The target is a DDE-type integrase/transposase/recombinase from Flavobacterium sp. J372, or possibly one domain of that protein. Its binding site spans a patch of β-strands, the neighbouring loops and one side of a helix, and offers a mixture of nonpolar, polar and charged groups. The binder is a helical miniprotein of 66 residues.

Target sequence: MKKLGLVSKLSTSNKSKYSSPFIPYNPCIFPNILNRQFNAEKPDQVWVSAITSIQTVTGLLFLTIIMDLYDRNIIGWSLSDRLMIKETSMPAWEMAVQDRTIKKELLFHSDRGPQYANKAFTRKLASYKCIKRSMSRKGNYLDNAIPRNFFTSLKSELVQSDDPVTKKQIEEALIASSRNCSK

Starting binder sequence: DVLERLEQFASVFGEDRAVQRQLRRLERAERTGENYREIRRAAKRMVRRLRRIAYGDDEDDEFDDD

Backbone model:
Amino acid sequence: MKKLGLVSKLSTSNKSKYSSPFIPYNPCIFPNILNRQFNAEKPDQVWVSAITSIQTVTGLLFLTIIMDLYDRNIIGWSLSDRLMIKETSMPAWEMAVQDRTIKKELLFHSDRGPQYANKAFTRKLASYKCIKRSMSRKGNYLDNAIPRNFFTSLKSELVQSDDPVTKKQIEEALIASSRNCSK
Amino acid sequence: DVLERLEQFASVFGEDRAVQRQLRRLERAERTGENYREIRRAAKRMVRRLRRIAYGDDEDDEFDDD
Repeated sequence: MKKLGLVSKLSTSNKSKYSSPFIPYNPCIFPNILNRQFNAEKPDQVWVSAITSIQTVTGLLFLTIIMDLYDRNIIGWSLSDRLMIKETSMPAWEMAVQDRTIKKELLFHSDRGPQYANKAFTRKLASYKCIKRSMSRKGNYLDNAIPRNFFTSLKSELVQSDDPVTKKQIEEALIASSRNCSK
Repeated sequence: DVLERLEQFASVFGEDRAVQRQLRRLERAERTGENYREIRRAAKRMVRRLRRIAYGDDEDDEFDDD
């Protein structure tokens, strides 16, 4: 009687994005230029952005932040109960540019989420002529670790307060992290 | 692409254990082919649910293909 070994399963799993001819081109996706270089030498050289969800007493809220890597200051943010671009990335951007003048090349880094990889946001940033876009590689959350570490610290602080998390508490924490550069 | 959509939601819902577990299941199934159709269907249901939470009931059409 012949003893057969186990037949190996041939995988047809997805090929890597780089090696697959079937990955569609998306002009609102940008390469990872930041490449985990998380230290900037001057204000307004590198801004990073991310979105997280926070459970509050009245429901789930989505927090978008924009952070200047020079001093880790939160320079723009948005709280919303929805993830639409007009309620997340766009208002956070509008807040950041209220007090910051973009004079020289700025690197704006985000993940590949639809709040960043879309035509409206891309056109808005392109209108400044001096902004370069950078995005995390697919599935590489560490490519955007700094704003995500901020979210971890923020959530830890909110839980320690003994009170249920409220929208007002989140806003107060962001304002405390939102120092104006007086210059 | 269900995997990419789930990854995007997992970044926003990063502390949700069910979301993280489903993402790992789908990543494994895409590599191995084991239970791929079942796991992909479960991932699509999760993405649809997260989309309703994130955008409301009016944002259904993004994943209407099989």

All the structures described here, and the effect of every change, come from computation rather than measurement.

In the starting complex, the binder's Val12, on its first helix, rests against Ile51, Thr52, Phe62 and Leu83 of the target, while its backbone hydrogen-bonds to Ser53. The adjacent Phe13 lies against the target's Ser53, Leu60 and Phe62. From the binder's third helix, Ala54 touches Phe62 and Leu83 and shares a main-chain hydrogen bond with Leu83, and Tyr55 lies over Leu83 and Met84 and hydrogen-bonds to Gln115. Near the binder's N-terminus, Asp1 forms a salt bridge with the target's Lys138, Glu4 forms one with Arg112, and Gln8 hydrogen-bonds to the Arg112 backbone. Each variant is compared with the best design so far, called the reference, which at first is this starting design.

The change E4D leaves computed binding about where it was. Glu4, on the binder's first helix, pairs with the target's Arg112 and lies against Lys138. Aspartate carries the same charge on a side chain one methylene shorter, and it pairs with Lys138 instead. The binder shifts, and its Asp1 loses the bridge to that lysine. This corner of the interface appears to accept more than one arrangement of charges, and the reference stays as it is.

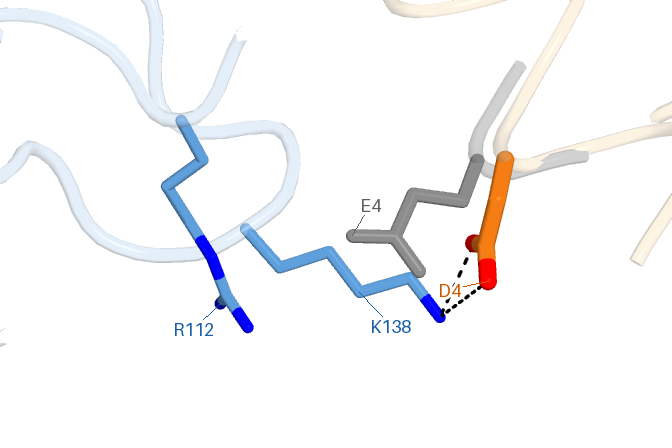
The E4D change beside the target's Arg112 and Lys138, with the old side chain in gray, the new one in orange and target residues in blue. Dashes in these pictures mark polar contacts in a single prediction; the text follows the consensus of the predictions, so the two can differ.

With S11G, further along the same helix, the variant ranks about level with the reference. The binder's Ser11 only grazes Ile51, Asp111 and Arg148 of the target. Glycine removes the side chain, and in the adjusted pose its backbone hydrogen-bonds to Arg148. The serine may have had little to contribute, or the new bond may offset glycine's usual cost to a helix. The change is not kept.

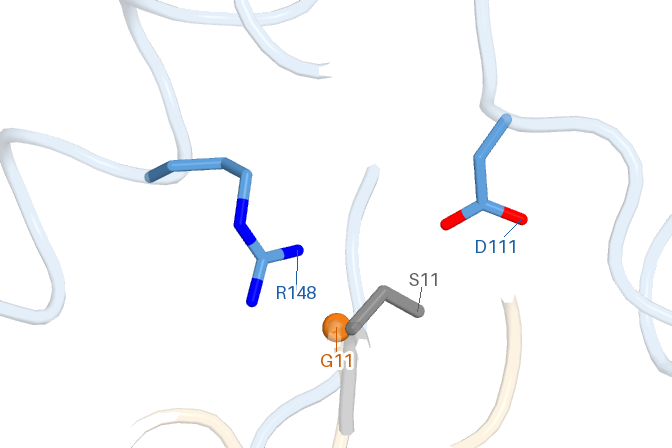
The S11G change, shown with Asp111 and Arg148 of the target.

Reversing a charge on the binder's second helix, E30K, has no appreciable effect on the modelled interaction. Neither glutamate nor lysine makes a lasting contact with the target. The pose does move, and the salt bridge from the binder's Glu4 to Arg112 disappears. That bridge has now been lost in different variants without a penalty, which suggests that little depends on it. Glu30 is retained.

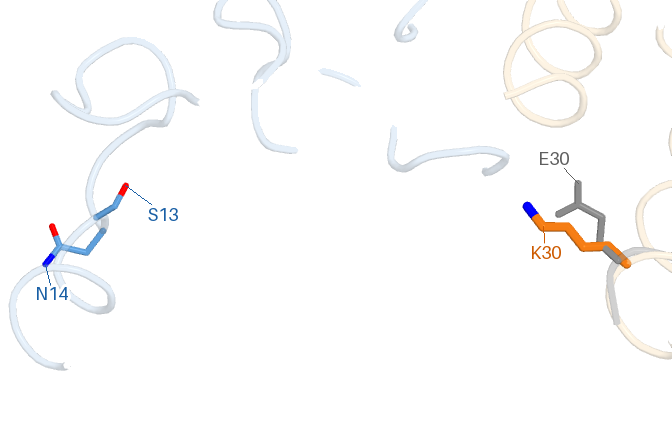
The E30K change, with the target's Ser13 and Asn14.

The charge reversal E15R is predicted to weaken binding. Position 15 lies in the loop after the binder's first helix, where glutamate just brushes the target's Lys155. Arginine brings a positive group close to that positive lysine, and the binder settles differently. Repulsion between like charges is the probable cause, and the variant is set aside.

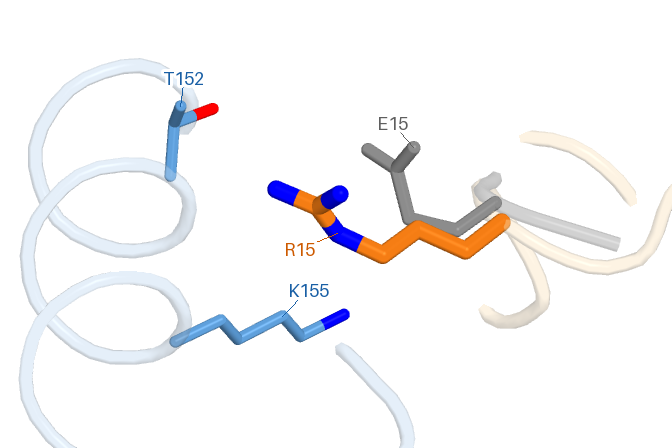
The E15R change near Thr152 and Lys155 of the target.

Next, F9W underperforms the reference in silico. Phe9, on the binder's first helix, has only marginal contact with the target's Leu83, whereas the larger tryptophan lies firmly against it. Added nonpolar contact is often helpful, so the contacts alone do not explain this result. The pose shifts, and the bulky indole may disturb the fit of nearby residues. Phenylalanine stays.

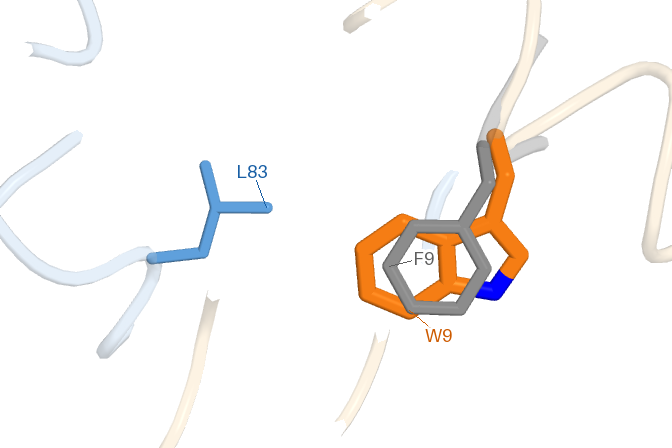
The F9W change and the target's Leu83.

The variant E59Y ranks neither better nor worse. In the binder's acidic C-terminal tail, Glu59 makes slight contact with the target's Met84. An aromatic ring can pack well against methionine, but this tyrosine finds no consistent partner in the shifted complex. A probably flexible tail may be a poor support for such a contact, and the change is dropped.

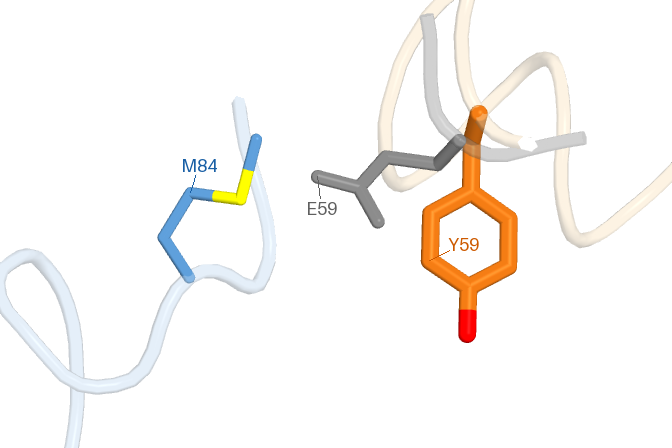
The E59Y change, shown with Met84 of the target.

Shortening an acidic side chain on the first helix, E7D, makes little difference to computed binding. The binder's Glu7 skims the target's Lys138 and Gly139, and aspartate keeps only the faint contact with Gly139. As the binder moves, its Asp1 again separates from Lys138. These peripheral contacts seem to count for little, and the starting design remains the reference.

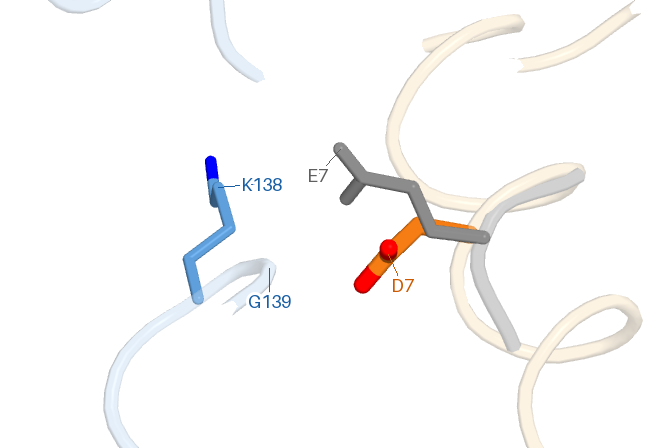
The E7D change next to the target's Lys138 and Gly139.

With E15D, the modelled interaction gets stronger. Where the binder's Glu15 hardly reached the target's Lys155, Asp15 forms a salt bridge with it, accompanied by a shift in pose. Since the charge is unchanged, the benefit probably lies in geometry: the shorter side chain has fewer rotatable bonds and may hold its carboxylate where the lysine can meet it. This reading also fits the poorer result with arginine, which placed the opposite charge there. The E15D variant becomes the reference.

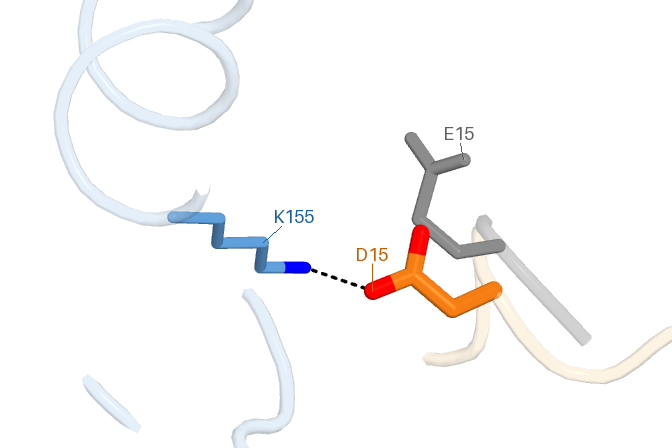
The E15D change with Lys155 of the target.

On this background, G14D sends computed binding up. Gly14, in the same binder loop, has no side chain and no regular contact with the target. Aspartate hydrogen-bonds to the target's Thr52 and forms salt bridges with Arg148 and Lys155, which project from the same side of a helix. The binder's Asp15 also comes to lie against Lys155. Ser11 gives up a hydrogen bond to Arg148, although its backbone is bonded to that arginine in the new complex. The likely source of the gain is a carboxylate well placed between positive groups, with a hydroxyl-bearing residue close at hand. The reference now carries both G14D and E15D.

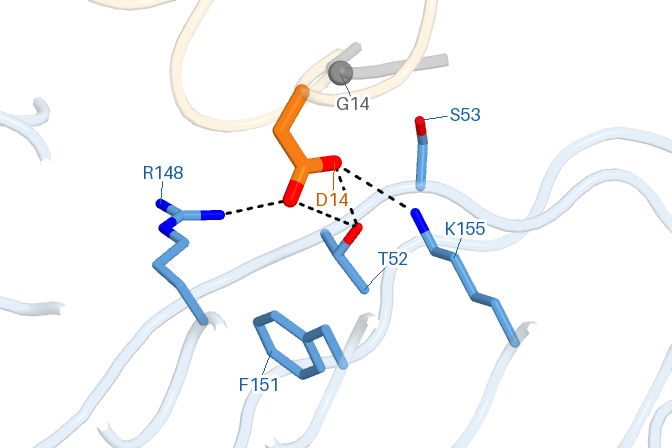
The G14D change among the target's Thr52, Ser53, Arg148, Phe151 and Lys155.

When E7D is made in this new reference, predicted binding is essentially unchanged. The local contacts differ from before: the binder's Glu7 now rests on the target's Lys138, and Asp7 exchanges that contact for a hydrogen bond to Tyr141. The trade appears even, so a new hydrogen bond need not mean a better design. Glu7 is retained.

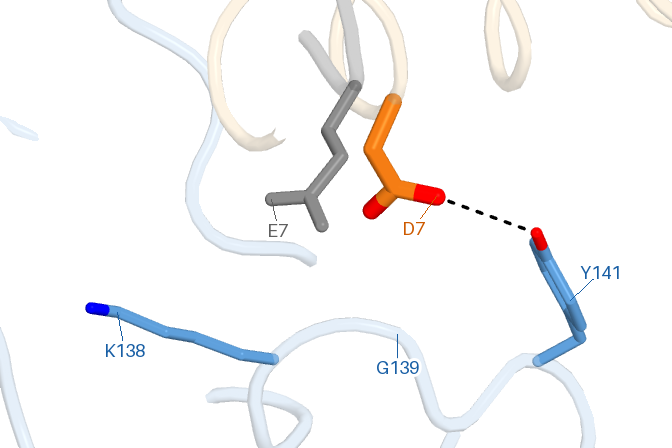
The E7D change with Lys138, Gly139 and Tyr141 of the target.

The variant E62L performs on a par with the reference in silico. Position 62 of the binder lies in its tail, and neither glutamate nor leucine engages the target in any persistent way. A hydrophobic side chain has little to offer without a surface to bury itself against, and the change is not adopted.

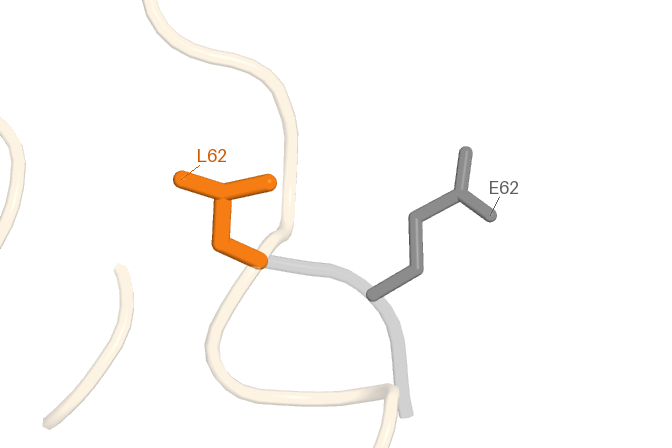
The E62L change, with the old binder laid onto the new pose and no target residue near enough to draw.

With D15P, computed binding goes down sharply. The binder's Asp15 both lies against the target's Lys155 and pairs with its charge, while proline holds no contact with the target. The effect spreads to the binder's Asp14, which loses its hydrogen bond to Thr52 and its salt bridge to Arg148. Proline removes a charge and also restricts the backbone, so it plausibly bends the loop away from the shape that presents both carboxylates. Asp15 stays.

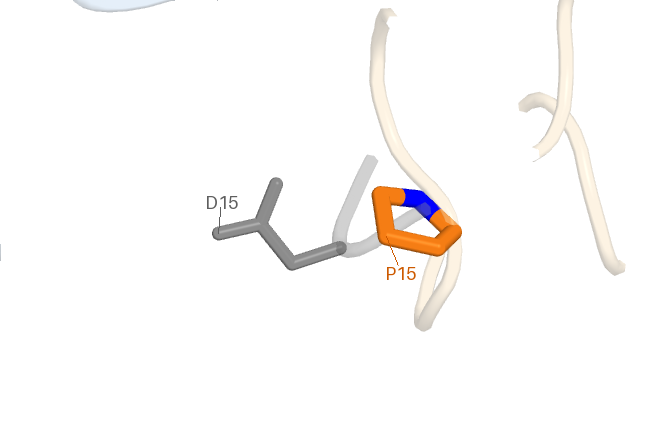
The D15P change, with the old binder superimposed on the new pose and no target residue close enough to show.

At the neighbouring position, D14R ranks worse than the reference. The binder loses the links from Asp14 to the target's Thr52, Arg148 and Lys155, and the new arginine sits close to the like-charged Arg148. The hydrogen bond from the binder's Ser11 backbone to Arg148 goes as well. Aspartate ranks above both glycine and arginine here, consistent with a positively charged patch that favors an acidic partner. The variant is discarded.

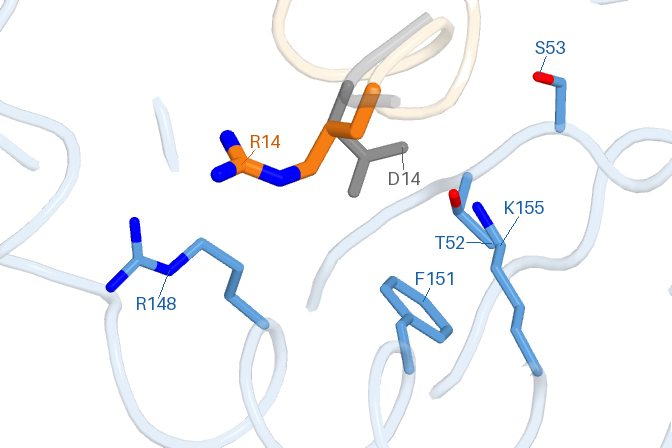
The D14R change, shown with the target's Thr52, Ser53, Arg148, Phe151 and Lys155.

On the binder's third helix, A54E makes the modelled interaction much weaker. Ala54 fits against the target's Phe62 and Leu83, close enough for a main-chain hydrogen bond with Leu83. Glutamate still touches Leu83 and gains a hydrogen bond to Gln115, but it loses the Phe62 contact and the main-chain bond. The binder moves, its Tyr55 parts from Met84 and Gln115, and even the distant Asp15 stops packing against Lys155. A long, charged side chain probably cannot be accommodated in this tight, nonpolar spot without displacing the binder. The change is rejected.

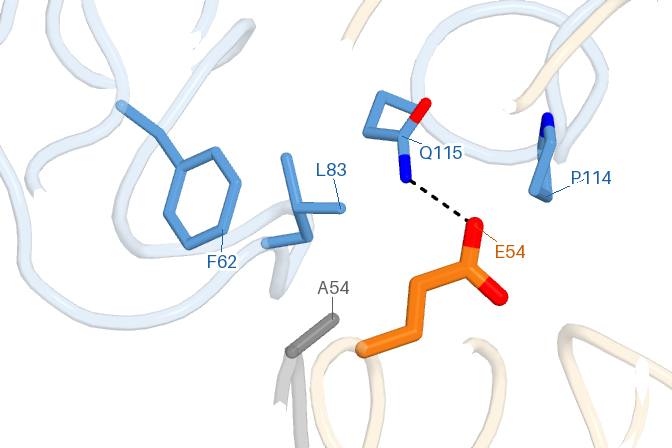
The A54E change with Phe62, Leu83, Pro114 and Gln115 of the target.

At the same position, A54P is predicted to weaken binding. Proline keeps the contacts with the target's Phe62 and Leu83 and adds one with Arg82, but the pose shifts and the main-chain hydrogen bond to Leu83 is lost. Proline has no amide hydrogen and tends to distort a helix, either of which could matter here. Both replacements for alanine break this bond, suggesting that close backbone approach is important and nonpolar contact alone is insufficient. Proline's smaller penalty may reflect the packing it preserves. Ala54 remains.

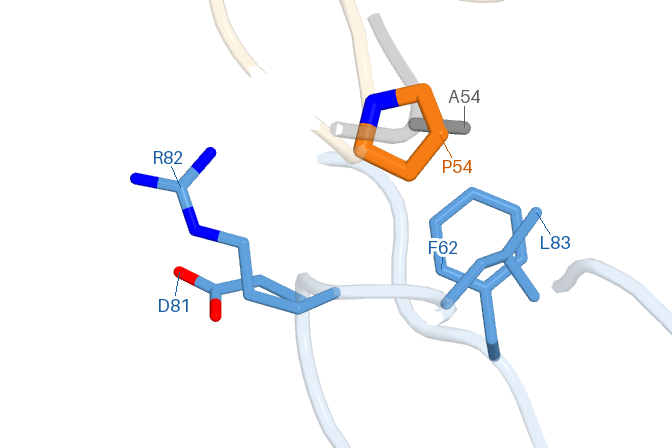
The A54P change beside the target's Phe62, Asp81, Arg82 and Leu83, with the old binder laid onto the new pose.

Earlier in the third helix, A43S has no clear effect on computed binding. Neither the binder's alanine nor the serine maintains contact with the target, so the added hydroxyl has no partner across the interface. The reference is unchanged.

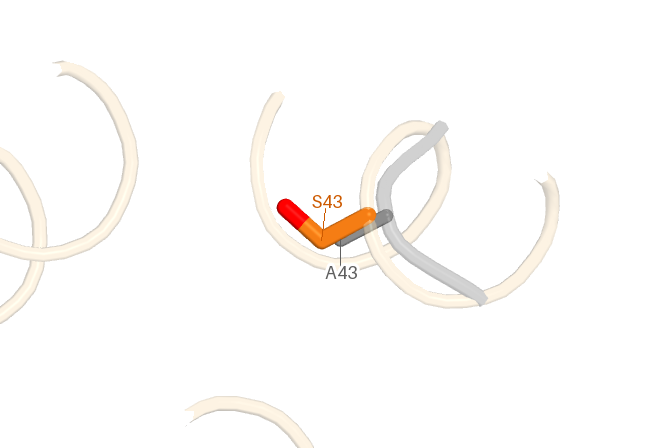
The A43S change, with no target residue near enough to be drawn.

The variant D1S ranks much the same as the reference. The binder's Asp1, which paired with the target's Lys138 in the starting design, has no stable contact in the reference, and serine has none either. Meanwhile, the binder's Glu4 picks up a salt bridge to Lys138. Once more, rearranging the charge pairs around this lysine has little apparent consequence, and the change is not carried forward.

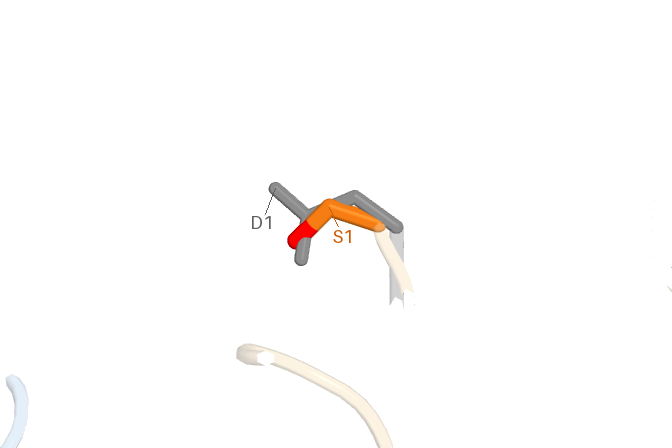
The D1S change, with the old binder overlaid on the new pose and no target residue within drawing range.

The best design overall is therefore the starting binder with G14D and E15D. It ranks far better than the start, and its interface is predicted with confidence.

Final binder sequence: DVLERLEQFASVFDDDRAVQRQLRRLERAERTGENYREIRRAAKRMVRRLRRIAYGDDEDDEFDDD

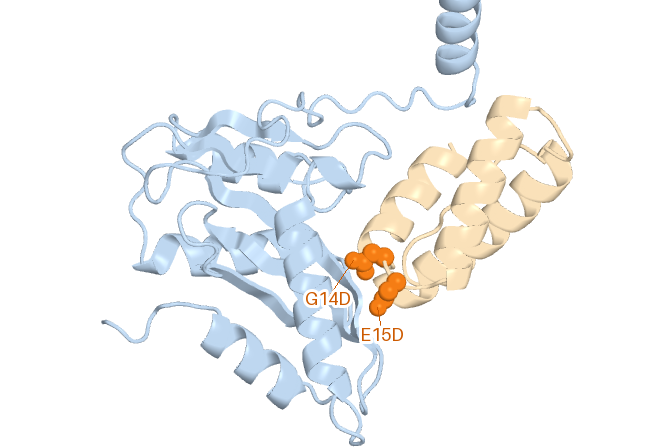
The whole final complex, with the target in pale blue, the binder in pale orange and the side chains that differ from the start as orange spheres.

For this target, the predictions favor a closely fitted nonpolar centre with an acidic loop beside it. At the centre, the binder's Val12 and Phe13 cover the target's strand residues around Ser53 and Phe62, while Ala54 and Tyr55 cover the region around Leu83, with backbone hydrogen bonds to Ser53 and Leu83. Val12, Phe13 and Tyr55 were not varied, so the case for their hydrophobic side chains rests on modelled contacts alone. Position 54 is best served by small, uncharged alanine, which leaves the backbone free to bond. In the loop, the predictions favor aspartate at position 14, facing the target's Thr52, Arg148 and Lys155, and aspartate over glutamate at position 15, facing Lys155.

The same predictions argue against positive charge at binder positions 14 and 15, proline at 15 or 54, glutamate at 54 and the extra bulk of tryptophan at 9. The changes tried at positions 1, 4, 7, 11, 30, 43, 59 and 62 are all close to neutral. Computed binding depends most visibly on placing short acidic side chains against Arg148 and Lys155 while preserving the close fit at Phe62 and Leu83.